The target is a putative toxin component of a toxin-antitoxin system, a PIN family protein from Pseudomonadota. The site is a surface of helices and adjoining loops that mixes nonpolar and charged residues, and the binder is an 86-residue helical miniprotein.

Target sequence: MRWVLDTNVIVAAFRSRDGASNQILRHAIDQRFDLLLSTALFLEYEAVLKRDEIRAVPRHSLSDVDRIMASIAALATPVDILFRTRPRLRDAGDEMILEVALNGMASAIVTHNLRDFETHPPPECEVLVPRVALEKLIK

Starting binder: MKDEKKVKKFVEKIDKVASGEIDIDENKIKDYKKAEKELKELVEEYKNDPDGESIYNRLKSLLILLQRQIKQAKKIVKRKKEAKKQ

A model of the two together, with the target as the first chain:
């Protein structure tokens, strides 16, 4: 299974150890699915996780974020962005997700906001909330 | 910080190499390996800088990702060579 995780899933995983998003990230670390990533998306994850409001609850140091980013870099399947999706979406962050999914031939986009991706999903690509995605991994 | 701009500029260089035509070829691998050499030198620049620990850690993570990208590009080129023999 080749999946791309929307930034809001990474944020939710970082904020709560007991949620579906955190369990999905743990499954990525265990290589239960191929986490697709571009360099641009990698930096978007880092930038969002380093925001003061994101690191405040629960409290995380910048070093904690650096350790998580090193783990993600070590496990991810990098994707060359050969095809651009412009102008399909209003949000540049959503465009980064769609570009990774398209160029990596993703089988799913995992997101808390299904509406962001339902209009023009890549071919044969599902758009899943974290709980539904987790159910596919457990089976 | 000006050091964060260095990281951003280097990321733009990697993205320029990663972007482009559909075909991954030996020239693209050569460009990636050139970027890898430069990134290794940048990592060493910050290795012993006590005020640069955050930059050092970010550069190490980027190096890991670039090395995985090189490995994947080599697999693609190998598969293309094998497909042409059939």
């Amino acid at each position: 299974m080749r999946w791309v995780l929307d930034t809001n899933v990474i944020v939710a995983a970082f904020r709560s150890r007991d949620g579906a998003s955190n369990q999905i990230l743990r499954h990525a670390i265990d290589q239960r699915f191929d986490l697709l990533l571009s360099t641009a998306l990698f930096l978007e994850y880092e930038a969002v996780l380093k925001r003061d409001e994101i690191r405040a609850v629960p409290r995380h140091s910048l070093s904690d974020v650096d350790r998580i980013m090193a783990s993600i870099a070590a496990l991810a399947t990098p994707v060359d962005i050969l095809f651009r999706t412009r102008p399909r979406l209003r949000d540049a962050g959503d465009e980064m997700i769609l570009e990774v999914a398209l160029n990596g031939m993703a089988s799913a986009i995992v997101t808390h906001n299904l509406r962001d991706f339902e209009t023009h999903p890549p071919p044969e690509c599902e758009v899943l909330v974290p709980r539904v995605a987790l159910e596919k991994l457990i089976k | 910080m000006k050091d964060e701009k260095k990281v951003k500029k280097f990321v733009e260089k990697i993205d320029k190499v990663a972007s482009g035509e559909i075909d991954i070829d030996e020239n693209k691998i050569k460009d990636y390996k050139k970027a890898e050499k430069e990134l290794k030198e940048l990592v060493e620049e910050y290795k012993n800088d006590p005020d640069g620990e955050s930059i050092y850690n970010r550069l190490k993570s980027l190096l890991i990702l670039l090395q995985r990208q090189i490995k994947q590009a080599k697999k693609i080129v190998k598969r293309k060579k094998e497909a042409k023999k059939q």

All structures are computed, and each change in binding reflects a prediction of the complex rather than a measurement. The parent sequence is the best design at the time of each trial. Substitutions are always in the binder, while residues with three-letter names belong to the target unless marked as the binder's.

## Trial 1

I24T/S61T/L65G alters a loop residue lying against Asp80 and two helix 3 residues lying against Phe42, of which position 61 also hydrogen-bonds to the Ala70 backbone. Predicted binding weakens sharply, and the parent sequence stays. No reliable complex emerges. Glycine removes a nonpolar contact and favors helix fraying, making it a plausible cause.

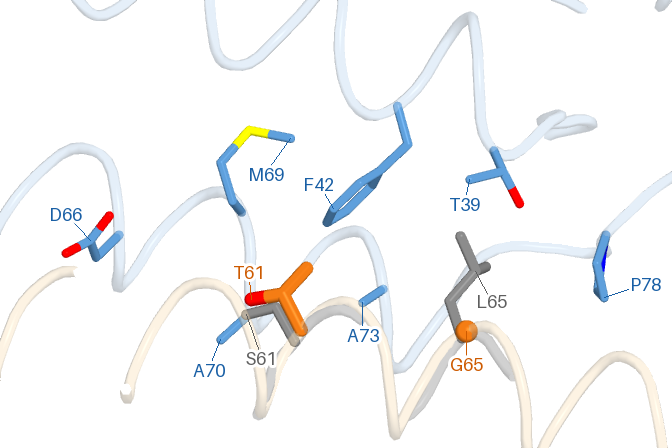
S61T/L65G near Phe42 and Ala70, overlaid on the earlier pose, with old side chains gray, new ones orange and target residues blue. Dashes in these pictures mark polar contacts in a single prediction; the description keeps to bonds found in a majority of the models.

## Trial 2

In S19E/S54H/Q69F, the two serines scarcely reach the target, while the glutamine touches Pro78 and hydrogen-bonds to Asp80. Modelled binding comes out much stronger, and the variant becomes the parent sequence. The glutamate forms a salt bridge with Arg84, the histidine meets Leu62 and hydrogen-bonds to Asp66, and the phenylalanine covers Thr39, Pro78, Val79 and Asp80. Longer reach and more buried surface probably both help.

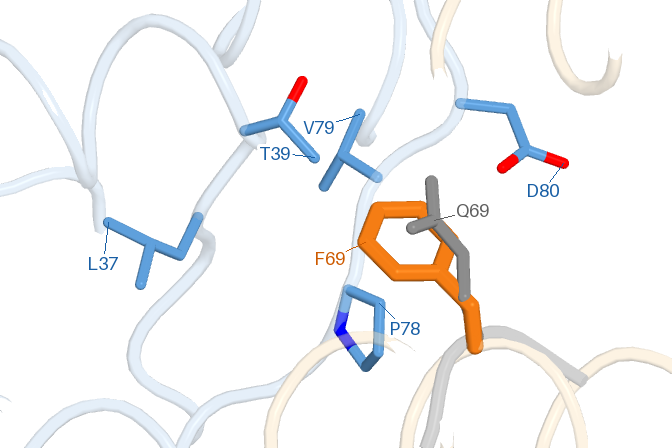
Q69F beside Thr39, Pro78, Val79 and Asp80.

## Trial 3

H54N/I64T/K85N replaces the histidine at Leu62 and Asp66, an isoleucine against Ala73 and Ala74, and a lysine with no lasting contact. When introduced into this binder, the set impairs predicted binding and is dropped. Threonine still meets both alanines. Asparagine 54 keeps the Asp66 bond but leaves Leu62, so the smaller side chain may cover too little.

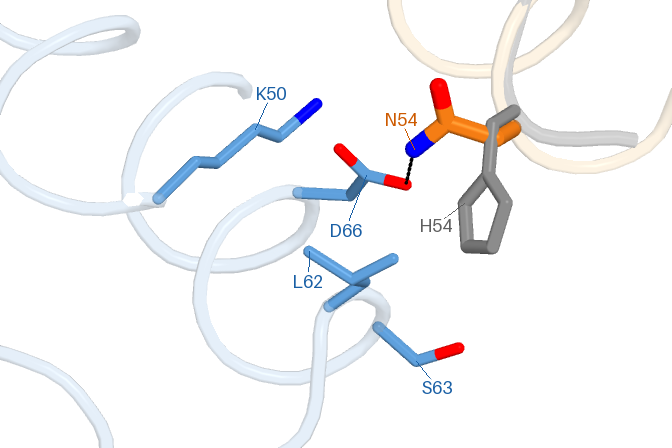
H54N with Lys50, Leu62, Ser63 and Asp66.

## Trial 4

D15P/E19R/N57L changes residues that make polar contacts with Thr39, Arg84 and Asp66, respectively. The combination seems highly unfavorable to predicted binding and is discarded. Proline hardly reaches Thr39 and may distort helix 1, arginine puts a like charge beside Arg84, and leucine rests on Ser63 and Asp66 without hydrogen bonding. Any of these could contribute.

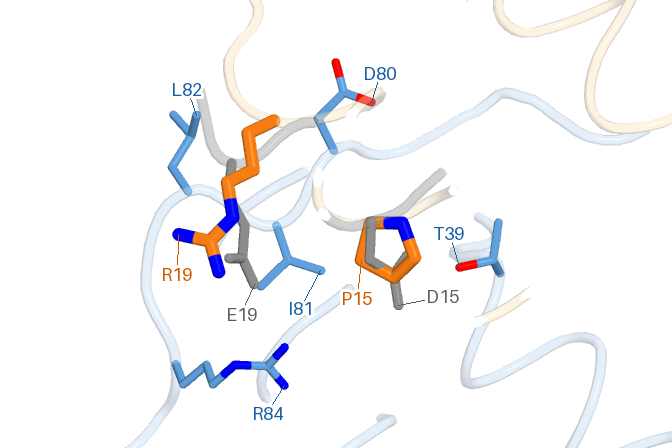
E19R/D15P near Thr39, Ile81 and Arg84.

## Trial 5

Y32H/H54T/R68Y affects a hydrogen bond to Asp80, the contacts with Leu62 and Asp66, and an arginine that lies on Ala74 and Pro78 and bonds to the Ala76 backbone. A large impairment is predicted, so the parent sequence stands. The binder finds no dependable placement. Tyrosine presumably cannot reproduce arginine's hydrogen bonding to backbone carbonyls, though the other substitutions may also matter.

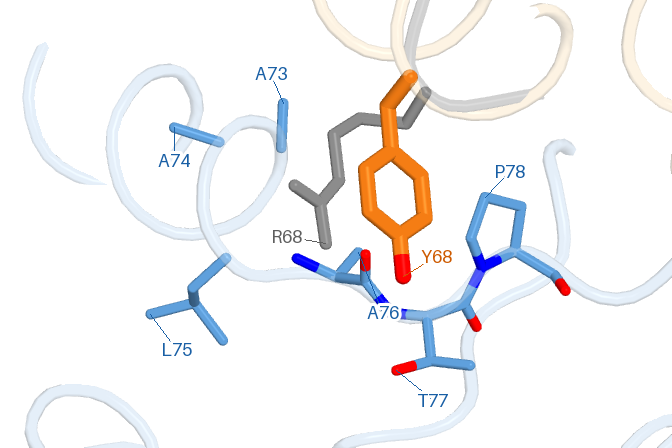
R68Y near Ala74, Ala76 and Pro78, superposed on the earlier pose.

## Trial 6

H54L/L65V/R68K replaces the same histidine and arginine, along with the leucine against Thr39 and Phe42. Computed binding weakens greatly, and nothing is carried forward. The pose is too uncertain to assign contacts. Lysine retains the charge but lacks arginine's broad array of donors, valine is shorter than leucine, and leucine cannot hydrogen-bond to Asp66.

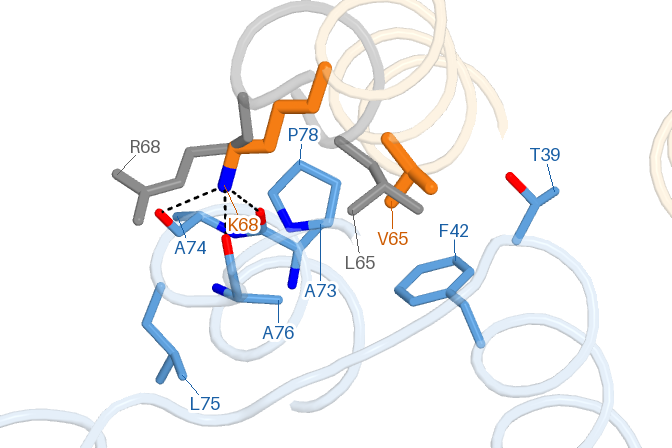
R68K/L65V with Phe42, Ala74, Ala76 and Pro78.

## Trial 7

A18S/I64T/V77A changes an alanine against Asp80, the isoleucine at Ala73 and Ala74, and a valine away from the interface. Predicted binding comes out stronger, giving a new parent sequence. Serine hydrogen-bonds to Thr39 and pairs its backbone with that of Ile81, while the binder's Glu19 gains bonds to Ser38 and the Ala40 backbone. This network is the likeliest explanation, since I64T keeps the same partners and also appears in the unsuccessful trial 3.

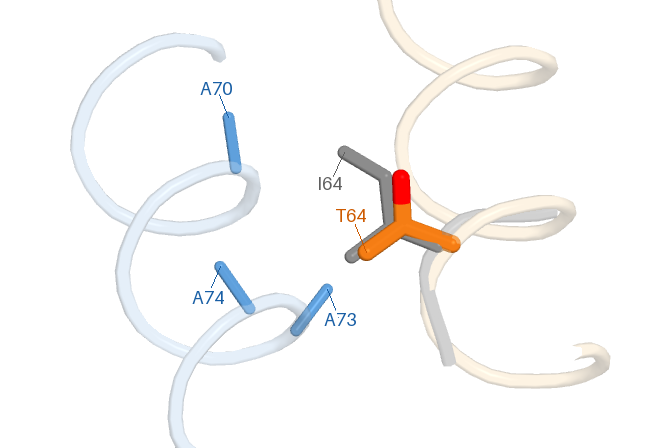
I64T facing Ala70, Ala73 and Ala74.

## Trial 8

V11A/R58I/F69N alters a valine on Leu43, an arginine paired with Glu46, and the phenylalanine over Pro78 and its neighbors. In this binder, the substitutions impair modelled binding and are not kept. Alanine still touches Leu43. Isoleucine gains nonpolar contacts but forfeits the salt bridge, and asparagine reaches only Pro78 and Asp80. The lost ion pair and aromatic coverage may outweigh the new packing.

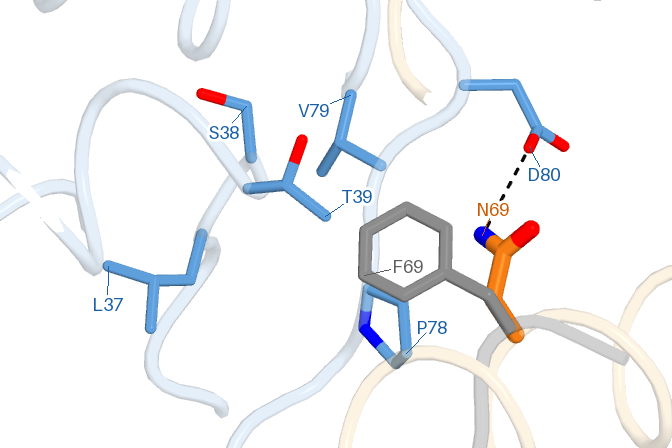
F69N beside Pro78, Val79 and Asp80.

## Trial 9

G20H/T64V/R68M replaces a loop glycine grazing Ile81 and Arg84, the threonine on Ala73 and Ala74, and the arginine bonded to the Ala74 and Ala76 backbone. The set appears strongly unfavorable to computed binding and is rejected. No credible pose results. Methionine cannot donate the arginine's hydrogen bonds, and losing glycine may strain the loop.

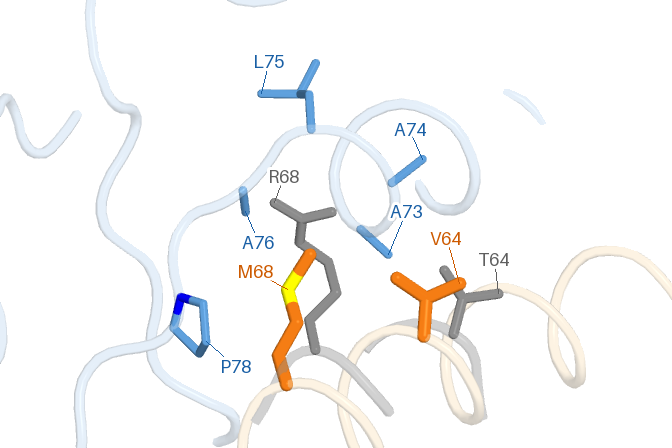
R68M/T64V near Ala73, Ala74 and Ala76.

## Trial 10

E21N/I24V/R58K changes a glutamate that pairs with Arg84 and the Ile81 backbone, the isoleucine on Asp80, and the arginine at Glu46. The prediction is a probable impairment, leaving the parent sequence in place. Lysine preserves the Glu46 salt bridge, but both loop positions lose steady contact and the binder's Ser18 leaves Thr39 and Ile81. A loosened loop is the more likely cause.

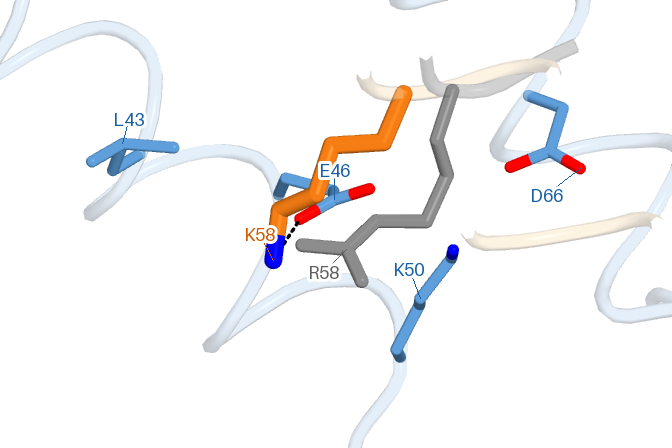
R58K with Glu46 and Lys50.

## Trial 11

S18N/H54E/Q72K alters the serine bonded to Thr39 and Ile81, the histidine now bonded to Lys50 and Asp66, and a glutamine bonded to the Pro78 backbone. Predicted binding falls steeply, and the variant is set aside. Its placement is unreliable. Glutamate could be repelled by Asp66, and the other replacements may fit their hydrogen-bonding sites poorly.

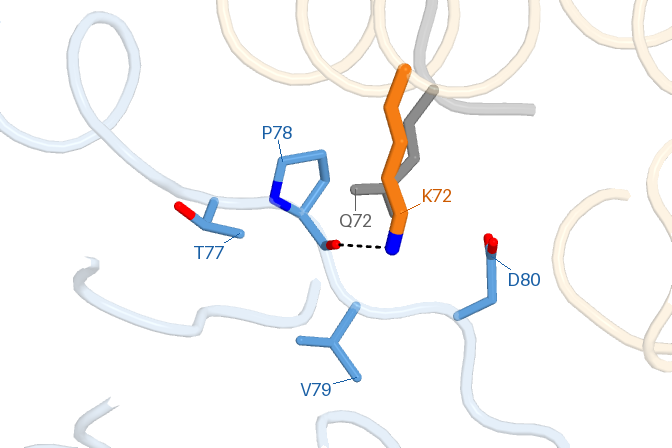
Q72K near Thr77, Pro78 and Val79.

## Trial 12

E21G/E26D/Q72N shortens the glutamate at Ile81, Leu82 and Arg84, a glutamate without stable contacts, and the glutamine at Pro78. Modelled binding comes out weaker than for the parent sequence, which is retained. Glycine merely brushes Leu82, and asparagine touches Pro78 without bonding to its backbone. Both positions seem to need their original reach.

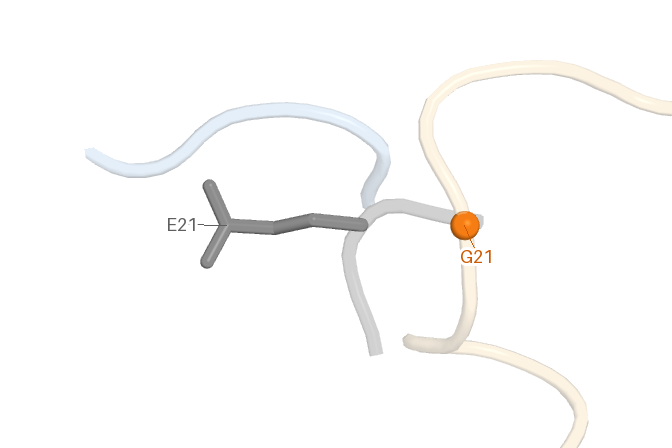
E21G with the old binder overlaid on the new pose and no target residue near enough to draw.

## Trial 13

V11D/R58L/R68H replaces the valine on Leu43 and the arginines at Glu46 and at Ala74 and Ala76. These substitutions severely impair predicted binding and are dropped. The binder shifts, aspartate leaves Leu43, and leucine cannot ion-pair with Glu46. Histidine bonds to the Ala73 and Ala74 backbone but misses Ala76, perhaps because it is too short.

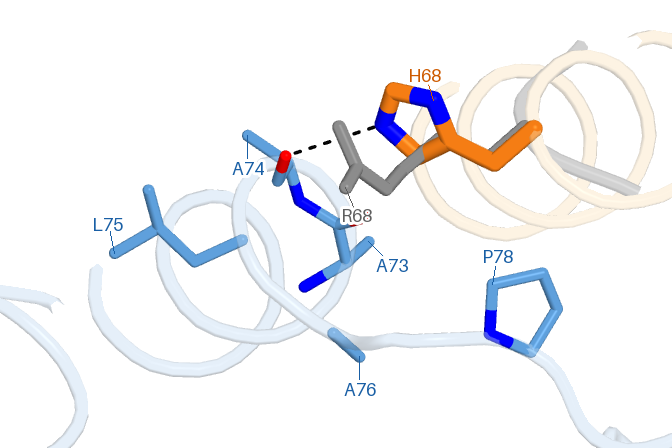
R68H beside Ala73, Ala74, Ala76 and Pro78.

## Trial 14

I24M/K28R/R58A changes the isoleucine and lysine that meet Asp80, together with the arginine at Glu46. The combination seems unfavorable to modelled binding and is not adopted. The new arginine maintains a salt bridge with Asp80, but methionine disengages and alanine hardly reaches Glu46. Those two losses probably account for the decline.

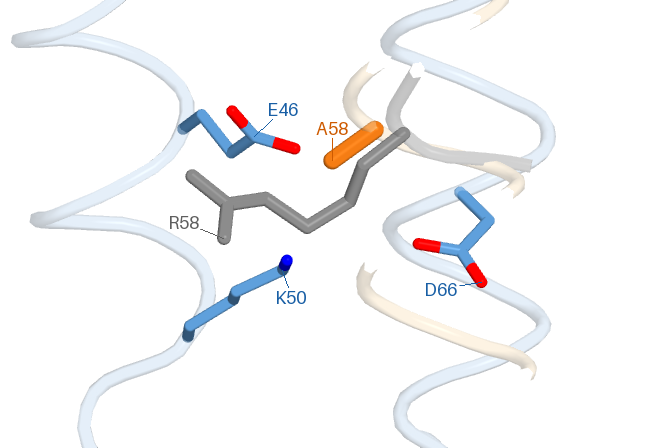
R58A near Glu46 and Lys50.

## Trial 15

D15V/K74E/K85N replaces an aspartate hydrogen-bonded to Thr39 and two lysines with no persistent target contact. A probable improvement is predicted, and the variant becomes the parent sequence. Valine rests against Thr39, which may spare the cost of partly burying a charge. The binder's Asn57 gains a bond to Asp66, yet its Glu19 loses the Arg84 salt bridge, so the contacts explain the gain only in part.

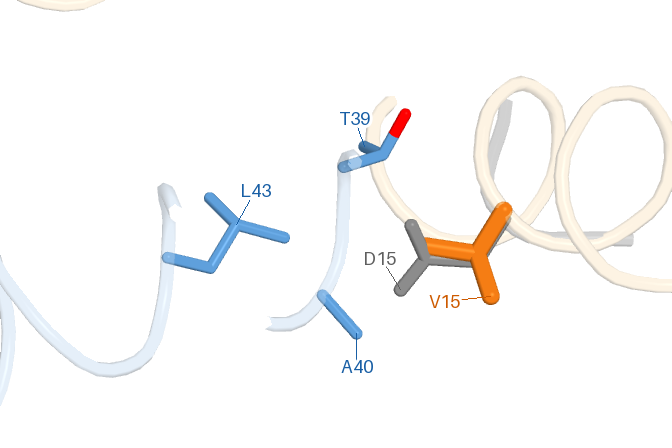
D15V with Thr39, Ala40 and Leu43.

## Trial 16

I24L/E53D/L65Y alters the isoleucine on Asp80, a glutamate just reaching Asp66, and the leucine on Phe42. Computed binding weakens drastically, so the parent sequence stays. No trustworthy complex forms. Tyrosine may be too bulky here, and the earlier glycine and valine variants are consistent with a space sized for leucine.

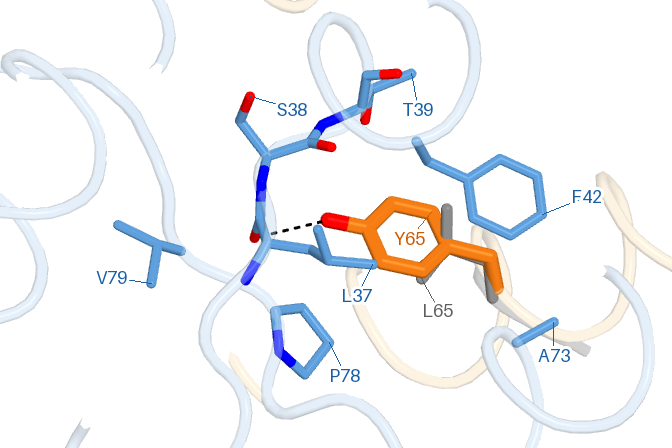
L65Y near Thr39, Phe42 and Pro78.

## Trial 17

I22A/K28M/T64D changes an isoleucine skimming Ile81 and Leu82, the lysine paired with Asp80, and the threonine on Ala73 and Ala74. Predicted binding comes out much weaker, and the variant is discarded. Alanine remains peripheral, methionine touches Asp80 without balancing its charge, and aspartate all but leaves the alanines. A carboxylate probably suits that nonpolar patch poorly.

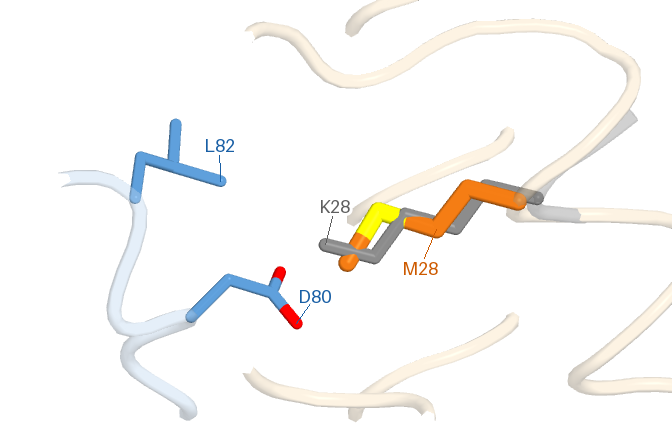
K28M beside Asp80 and Leu82.

## Trial 18

I14V/E19S/F69Q replaces an isoleucine on Thr39, the glutamate bonded to Ser38, Thr39 and Ala40, and the phenylalanine over Pro78 to Asp80. In this binder, the set greatly impairs modelled binding and is rejected. Valine scarcely meets Thr39, serine keeps only a contact with Ile81, and glutamine recovers the Asp80 bond but leaves Ser38 and Val79. With two trial 2 substitutions reversed, the result supports their joint value without separating them.

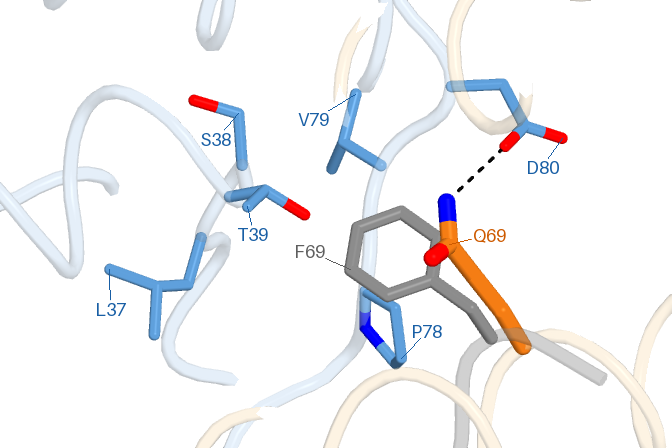
F69Q with Ser38, Pro78, Val79 and Asp80.

## Trial 19

D3P/V11A/I22M alters an N-terminal aspartate with no steady contact, the valine on Leu43, and the isoleucine skimming Ile81 and Leu82. The combination appears favorable to predicted binding and is kept. Alanine still meets Leu43, methionine stays marginal, and the binder's Glu4 gains a salt bridge with Lys50. Helix 1 may settle slightly differently, but the cause is uncertain, and V11A also occurs in the unsuccessful trial 8.

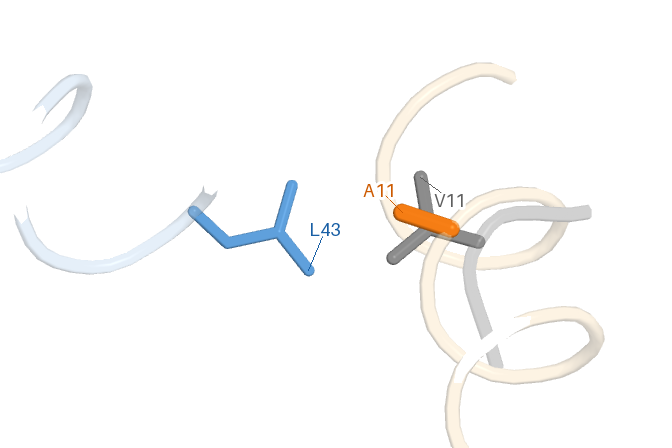
V11A facing Leu43.

## The resulting design

The best design accumulates the substitutions of trials 2, 7, 15 and 19. It has a confidently modelled interface and is predicted to bind far better than the starting binder.

Final binder: MKPEKKVKKFAEKIVKVSEGEMDIDENKIKDYKKAEKELKELVEEYKNDPDGEHIYNRLKSLLTLLQRFIKQAEKIAKRKKEAKNQ

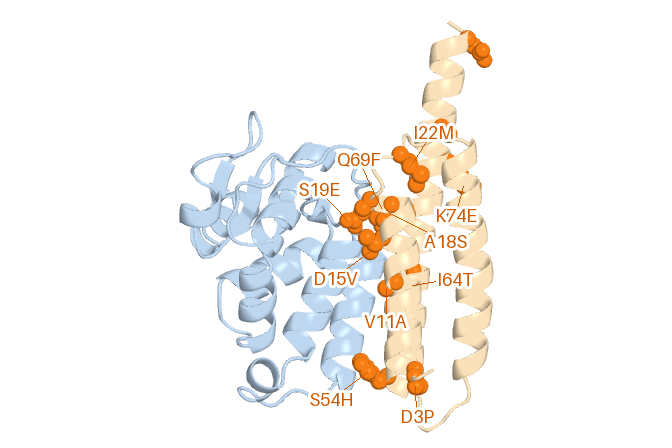
The final complex, with the target pale blue, the binder pale orange and side chains that differ from the start as orange spheres.

Because every trial combines substitutions, preferences at single positions are inferences. On helix 3, the predictions favor the binder's Leu65 against Phe42, its Phe69 over Pro78 and Val79, and its Arg68 and Gln72 as long donors to the target backbone from Ala74 to Pro78. Histidine at 54 suits Asp66, arginine at 58 suits Glu46, and an uncharged isoleucine or threonine at 64 fits Ala73 and Ala74.

On helix 1, they favor small nonpolar residues at 11 and 15 against Leu43 and Thr39, with serine at 18 and glutamate at 19 bonding around Thr39. Glutamate at 21 pairs with Arg84, while isoleucine at 24, a positive residue at 28 and tyrosine at 32 surround Asp80.

The predictions argue against replacing the binder's Arg68, resizing its Leu65 or putting a polar amide at 69. They also disfavor acidic residues facing Leu43, Asp66 or the two alanines, a positive charge beside Arg84, and proline in the middle of helix 1.